# Reading a nanobody interface one side chain at a time

The target is phosphoribosyl-AMP cyclohydrolase from bacteria, an enzyme of histidine biosynthesis. The sequence used here may be one domain of it.

Target sequence: MIKIDWKKQGGLLPAIAQDVETKEVLMLAYVNKDALRLSFETGYAHYYSRSRDQLWKKGETSGHLQKIVSVFLDCDGDTILYLVNQTGAACHTGERTCFFTRLEDVGESDT

The binder is a nanobody, a single antibody domain that usually grips its target through three loops, CDR1, CDR2 and CDR3.

Starting nanobody: QVQLQESGGGLVQAGGSLRLSCTTSGLTSKLNVVSWFRQAPGEEREFVGAISRSNGDTDYADSVKGRFTISRDNAKNTFYLQMNSLKTEDTAVYYCAAAYVLLGYSEEDFRYWGQGTQVTVSS

Folding the sequences together gives this model.
Amino acid sequence: MIKIDWKKQGGLLPAIAQDVETKEVLMLAYVNKDALRLSFETGYAHYYSRSRDQLWKKGETSGHLQKIVSVFLDCDGDTILYLVNQTGAACHTGERTCFFTRLEDVGESDT
Amino acid sequence: QVQLQESGGGLVQAGGSLRLSCTTSGLTSKLNVVSWFRQAPGEEREFVGAISRSNGDTDYADSVKGRFTISRDNAKNTFYLQMNSLKTEDTAVYYCAAAYVLLGYSEEDFRYWGQGTQVTVSS
């Protein structure tokens, strides 16, 4: 049974949200135990904000909710993947994903 | 509505064996972890062991490894705790509990609980 070592991780794990239909990586944020528990209980992605020291339900105010289809733990047990149905934009800027700024071309990719 | 009911508790001599049952109803496929906890008088509930419903993987507290075994009977929606080589320090109320995923080994990591069954190990 793969287990999360919360002490080693300082109580937080990174969590990636990926659109289940388009396969776009939507965003990365963090979860503590409570955030992850709420995600399983409600079926909607929850995260933990270090800067605000609080749990938050993605899209609760904007309506841009992330309905969870599947949750994965990576092979080392230190990263969460939420496969979601994303309503509207995932980024607070209004962009579909938070990964919209290109730094440099390192190879050609067709998506 | 998720329901868990323990049975099989009783009085047993040290060195003896006892099997507890946890009969479940309303366990959805999302509730993947079934666990046993115990609580001695004046103590917090202590993790004993867990089993994954999806693949049968088990995990045990160090204090019971090699003596206790968790198993399941899918046809009866029942989980078992086989306790061998019992010691007086195993005396406690035993609870079964369920969670969506094994997030940790503390009472607060589990959402659904049975009523408990008393196990008393006499010397």

Residues are numbered straight along each chain, not by an antibody scheme. Every structure and every effect on binding described here comes from prediction models, not from a laboratory measurement.

## The site

The nanobody is modelled against two neighbouring pieces of the target. One is the start of the chain, M1 to I4 plus W6, a loop. The other is a helix carrying K33, L36, R37, F40 and E41, which runs out into T42 and G43. The surface mixes greasy patches with charge: K3, K33 and R37 are positive, E41 negative.

In the starting model, CDR3 does most of the work. The binder's Y100 and V101 lie on F40, L102 meets M1, and L103 covers L36 and R37 while its backbone hydrogen-bonds to W6. Y105 reaches K3, E108 makes a backbone hydrogen bond to R37, D109 pairs with K33 and R37, and R111 pairs with E41. From CDR2, D57 hydrogen-bonds to the backbone of M1 and D59 forms a salt bridge with K3.

Each mutant below is compared with the baseline, meaning the best design so far.

## Along the helix and beside M1

Should I prioritize Y100R when choosing which binders to make? In the baseline, Y100 sits in CDR3 against the target's F40 and E41. No, the prediction says to deprioritize it: binding is expected to fall, and the baseline stays. The model can't settle on a position for the new arginine. A positive charge near E41 sounds attractive, but the swap also gives up an aromatic ring beside F40, which may matter more.

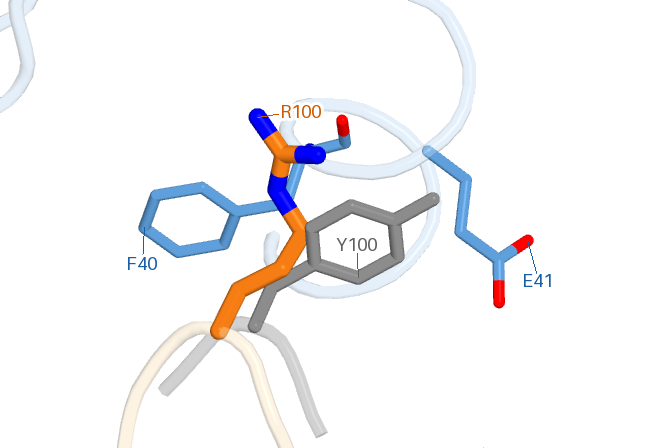
Y100R beside the target's F40 and E41, with the old side chain in gray, the new one in orange and the target's residues in blue. Throughout, dashed lines are the polar contacts of just the one model drawn; a bond that most other predictions lack is treated as absent in the text.

Would the D109E mutant be a stronger or a weaker candidate? D109, late in CDR3, lies against K33 and forms salt bridges with K33 and R37. Weaker, by the model's estimate, so the baseline is unchanged. Glutamate keeps the negative charge but is longer, and its placement is uncertain. The extra length probably suits this spot poorly.

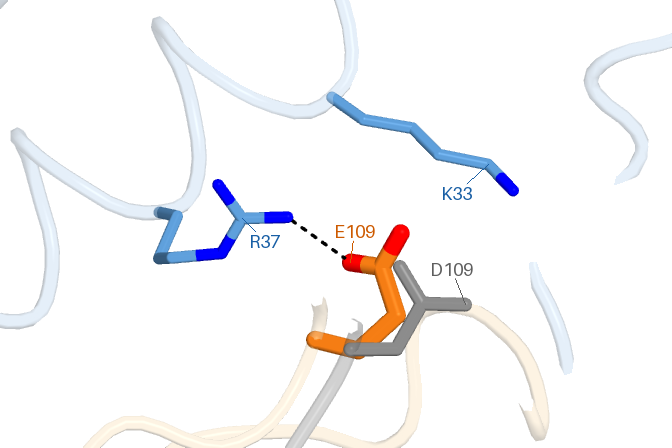
D109E facing the target's K33 and R37.

What does S52T do to the binder's affinity for the target? S52 is in CDR2 and only grazes M1. Nothing meaningful, according to the prediction, and the baseline carries on as it was. The threonine has no well-defined position in the model. The swap adds little bulk at a contact that was slight to begin with, which may be why it hardly registers.

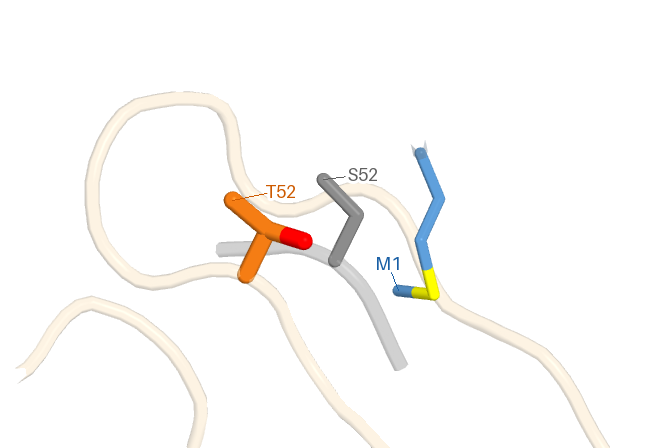
S52T next to the target's M1.

Should I prioritize G104L? G104, in CDR3, has no side chain and comes only marginally near K33. No; predicted binding falls, and the baseline is kept. The leucine isn't placed with any certainty. Glycine gives a loop freedom and takes up almost no room, so a bulky side chain here may disturb how CDR3 sits.

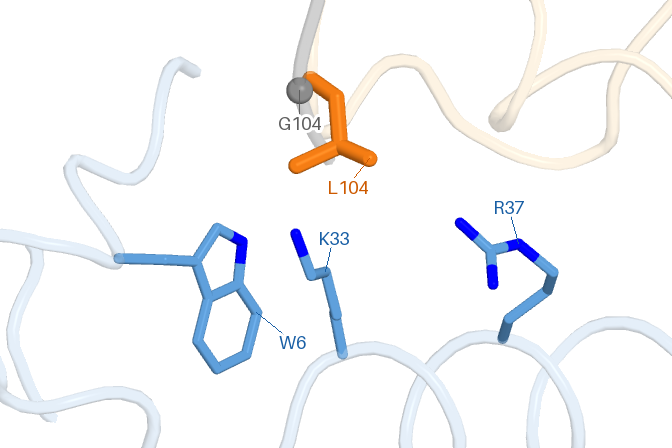
G104L near the target's W6, K33 and R37.

Would the D109Y mutant be stronger or weaker? The swap replaces the same aspartate that pairs with K33 and R37. Weaker, it is predicted, and the baseline holds. The tyrosine's position is unclear, but the loss of charge is not: a neutral ring can't form a salt bridge with either positive residue.

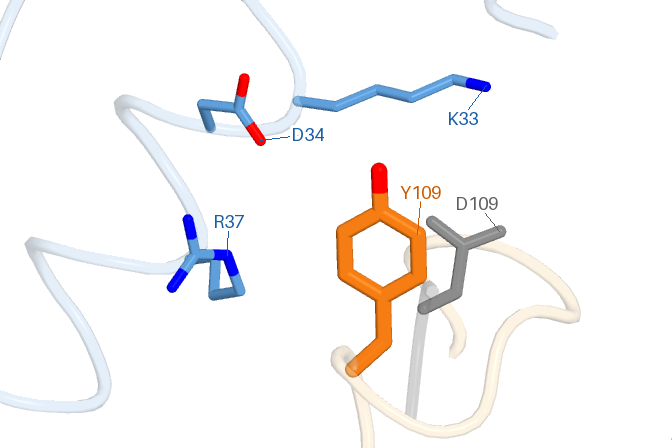
D109Y facing the target's K33, D34 and R37.

## Position 102 on M1, and position 111 near the helix

What does L102F do to affinity? L102 is the CDR3 residue that rests on M1. It raises it, by a large margin in the prediction, and this mutant becomes the new baseline. F102 still rests on M1, so the list of contacts doesn't explain the gain. A plausible reason is that the larger aromatic ring covers the methionine better than leucine does.

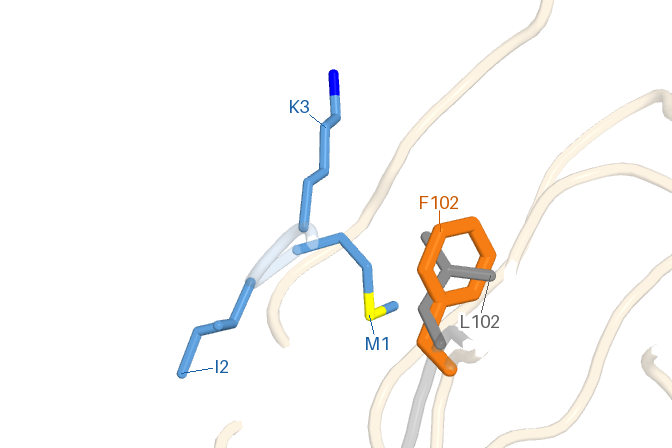
L102F over the target's M1, I2 and K3.

Should I prioritize R111S? In the new baseline, the model puts R111 close to the target's R37, positive beside positive, rather than in its original pairing with E41. Yes, prioritize it: binding is predicted to rise, and the mutant with both F102 and S111 becomes the baseline. S111 makes only a glancing contact with R37. The likely benefit is relief from repulsion, not a new attraction.

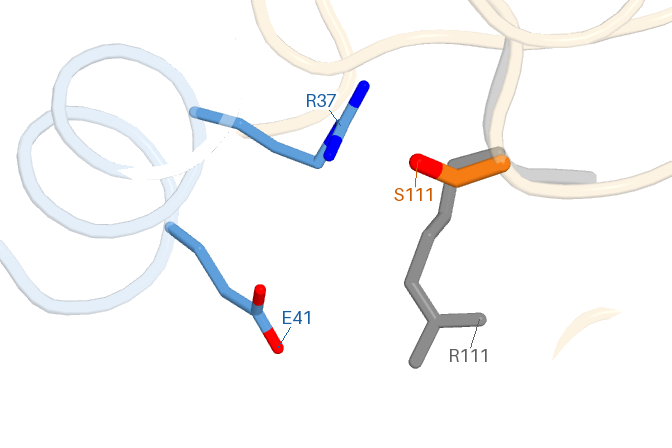
R111S near the target's R37 and E41.

Would F102L, which puts the original leucine back while keeping S111, be a stronger or a weaker candidate? F102 covers M1 in the baseline. Weaker, and by a wide margin in the prediction, so F102 stays. The leucine still touches M1, but the hydrogen bond from the binder's Y105 to K3 disappears. The aromatic ring seems to matter here with either residue at 111.

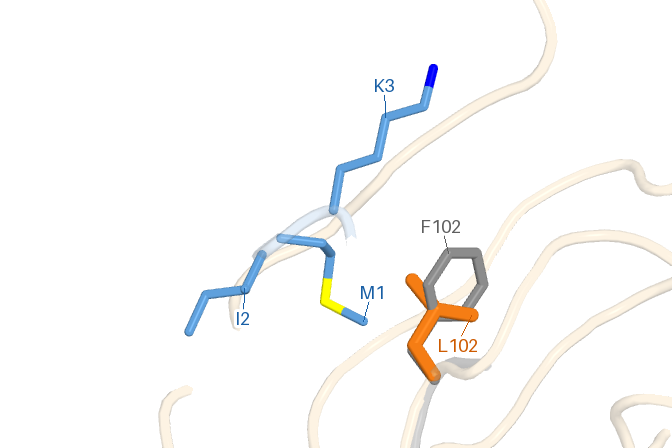
F102L over the target's M1, I2 and K3.

## Back to positions 100, 102 and 103

What does Y100I do to affinity? Y100 still lies on F40 and E41. It lowers it, the model predicts, and the baseline is unchanged. Isoleucine touches the same two residues, so the contacts don't account for the drop. Isoleucine is greasy but not aromatic, which hints that the ring itself counts.

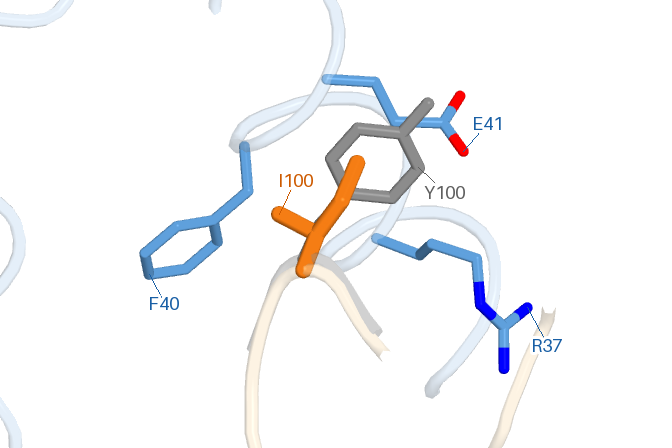
Y100I beside the target's R37, F40 and E41.

Should I prioritize L103P? L103 is a central CDR3 residue: its side chain covers K33, L36 and R37, and its backbone hydrogen-bonds to W6. No; binding is predicted to fall sharply, and L103 remains in the baseline. The proline can't be placed reliably. Proline stiffens the backbone and limits its hydrogen bonding, a likely problem where the backbone itself makes a contact.

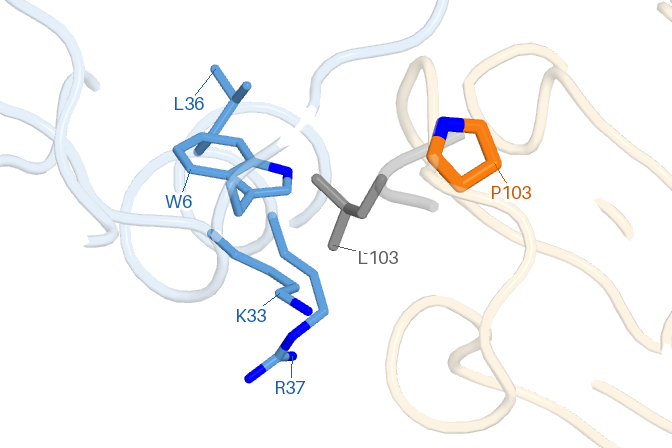
L103P among the target's W6, K33, L36 and R37.

Would the F102V mutant be stronger or weaker? The swap trades the ring on M1 for a small, branched side chain. Much weaker, it is predicted, and the baseline stands. The valine has no dependable position. It is greasy like phenylalanine but much smaller, so it probably covers too little of M1.

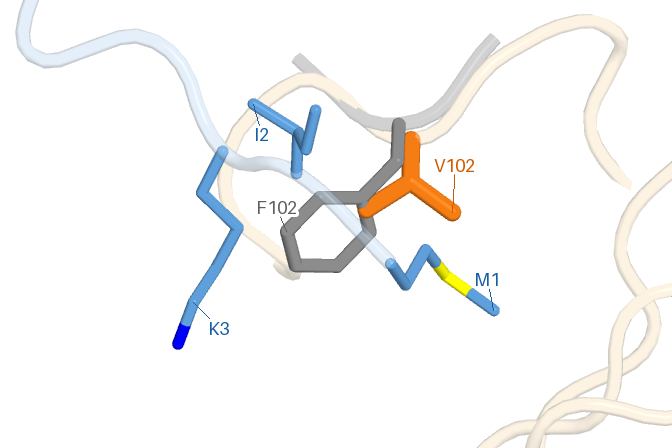
F102V over the target's M1, I2 and K3.

What does Y100H do to affinity, given that Y100 rests on F40 and E41? It lowers it, in the model's view, and the baseline is kept. Histidine reaches the same pair of residues, so again the contacts are silent on the cause. Its ring is smaller and more polar than tyrosine's, perhaps a poorer partner for F40.

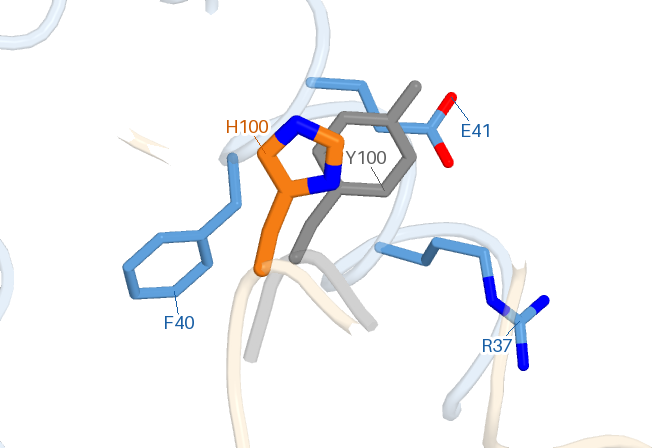
Y100H beside the target's R37, F40 and E41.

Should I prioritize Y100K, which places a flexible positive chain at that same spot by F40 and E41? No, deprioritize it; the predicted loss is large and the baseline holds. The lysine isn't settled in the model. As with arginine, being near E41 doesn't appear to make up for the missing ring, and R37 is close enough that added positive charge may be unwelcome.

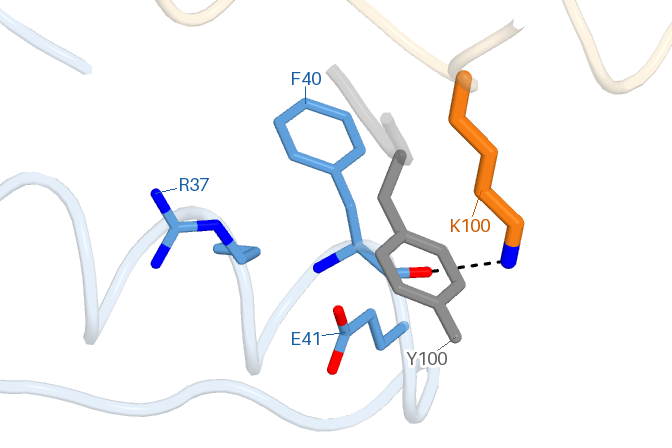
Y100K beside the target's R37, F40 and E41.

## CDR1 at the helix end, and the middle of CDR3

Would the K30L mutant be stronger or weaker? K30 is in CDR1, and its side chain hydrogen-bonds to the backbone of E41 and T42. Weaker, it is predicted, so K30 stays in the baseline. L30 keeps no stable contact with the target, since leucine's side chain can't hydrogen-bond. The binder's D57 gains a hydrogen bond to the backbone of M1, but that evidently doesn't compensate.

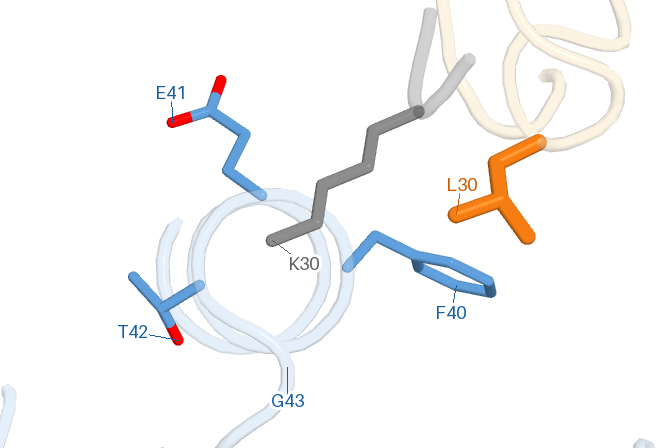
K30L near the target's F40, E41, T42 and G43.

What does L103F do to affinity? L103 covers K33, L36 and R37 and holds W6 through its backbone. It lowers it, and the predicted drop is large; the baseline is unchanged. F103 keeps the W6 bond and now reaches F40, D57 bonds to the backbone of M1, and F102 touches K3. In exchange, K30 loses its bond to E41 and D59 its contact with M1. The bigger ring may push neighbouring parts of the interface out of place.

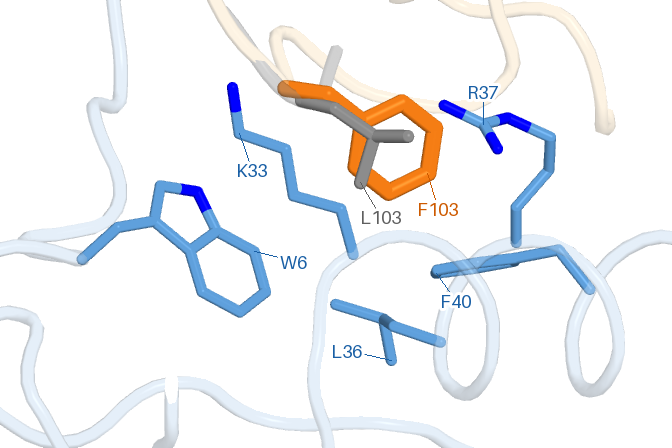
L103F among the target's W6, K33, L36, R37 and F40.

Should I prioritize S111W, where the small serine only brushes R37? No; binding is predicted to fall, and the baseline stays. W111 does lie against R37, but the binder's D59 loses its contact with M1. A side chain this large may be more than the spot can take without cost elsewhere.

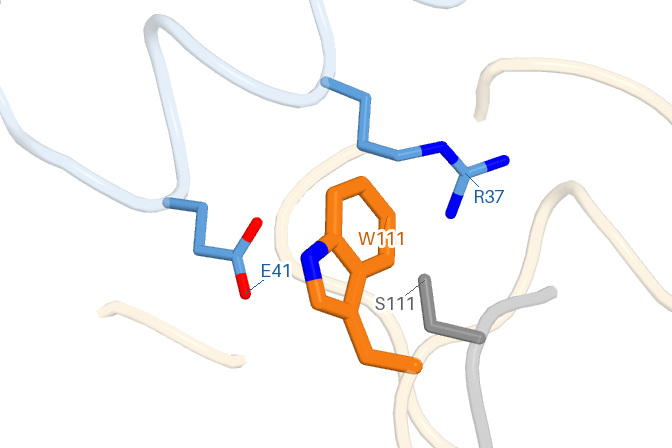
S111W near the target's R37 and E41.

Would the Y100F mutant, which removes only the hydroxyl from the tyrosine on F40 and E41, be stronger or weaker? Neither; the two are predicted to be equivalent, and the baseline keeps Y100. F100 still touches E41, though its contact with F40 is no longer evident. The hydroxyl appears dispensable, which fits the idea that the aromatic ring is what counts.

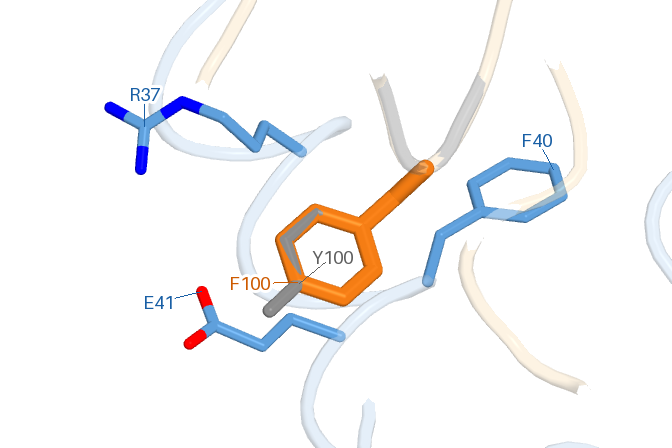
Y100F beside the target's R37, F40 and E41.

## Charge beside M1 and R37

What does F102K do to affinity? F102 is the ring resting on M1. It lowers it, severely by the model's reckoning, and the baseline holds. K102 still touches M1 and gains hydrogen bonds to the backbone of M1 and I2. But D59 loses its salt bridge with K3, Y105 its hydrogen bond to K3, and E108 its backbone bond to R37. A positive charge close to K3 is a likely source of trouble.

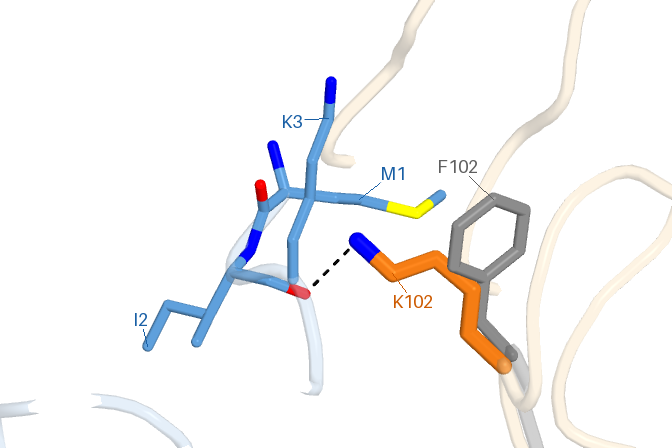
F102K over the target's M1, I2 and K3.

Should I prioritize S111K, which restores a positive charge where serine barely meets R37? No, deprioritize it: predicted binding falls and the baseline is kept. K111 forms a salt bridge with E41, yet the mutant still does worse. Repulsion from nearby R37 may outweigh that pairing.

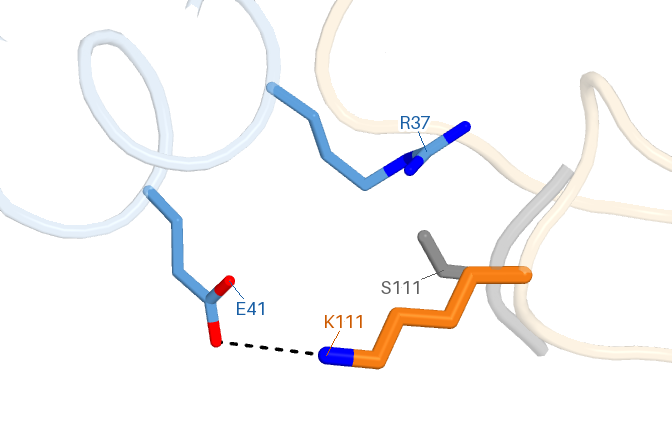
S111K near the target's R37 and E41.

## The final design

The best design is the starting nanobody with L102F/R111S, predicted to bind far better than the start.

Final nanobody: QVQLQESGGGLVQAGGSLRLSCTTSGLTSKLNVVSWFRQAPGEEREFVGAISRSNGDTDYADSVKGRFTISRDNAKNTFYLQMNSLKTEDTAVYYCAAAYVFLGYSEEDFSYWGQGTQVTVSS

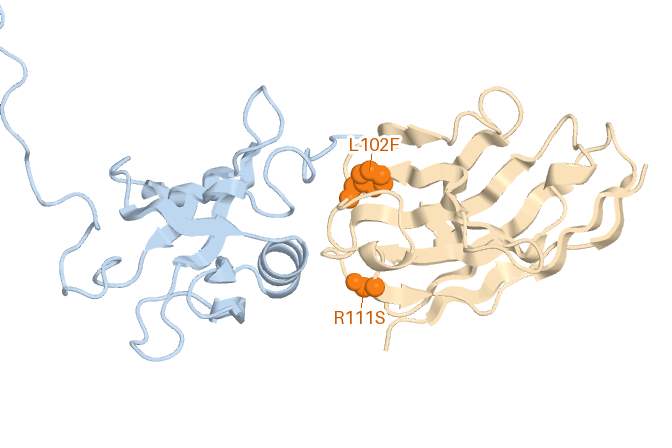
The whole final complex, with the target in pale blue, the binder in pale orange and the side chains that differ from the start as orange spheres.

## What this target wants from a binder

The predictions favor an aromatic side chain at binder position 102, over M1. Leucine, valine and lysine all fall far behind phenylalanine there, even when they keep a contact or add hydrogen bonds. Position 100, beside F40 and E41, also favors a ring, with tyrosine and phenylalanine about equal. Histidine shows that not every ring will do, and isoleucine, arginine and lysine are all predicted to be worse.

Position 103 favors leucine, greasy enough to cover the helix between K33 and R37 while its backbone holds W6; proline and phenylalanine both cost a great deal. Position 109 favors aspartate, whose short, negative side chain faces K33. Position 30 favors lysine, which can hydrogen-bond at the end of the helix, and position 104 favors glycine over leucine.

Position 111 favors something small and neutral. Avoid positive charge there, because R37 is close and a salt bridge with E41 doesn't seem to repay it; tryptophan does no better. Position 52 tolerates either serine or threonine.

The broader lesson is that a new contact is not a gain in itself. Several swaps here add one and are still predicted to bind worse, often while contacts elsewhere slip away. All of this is what the models expect, and whether any of these nanobodies binds remains to be tested.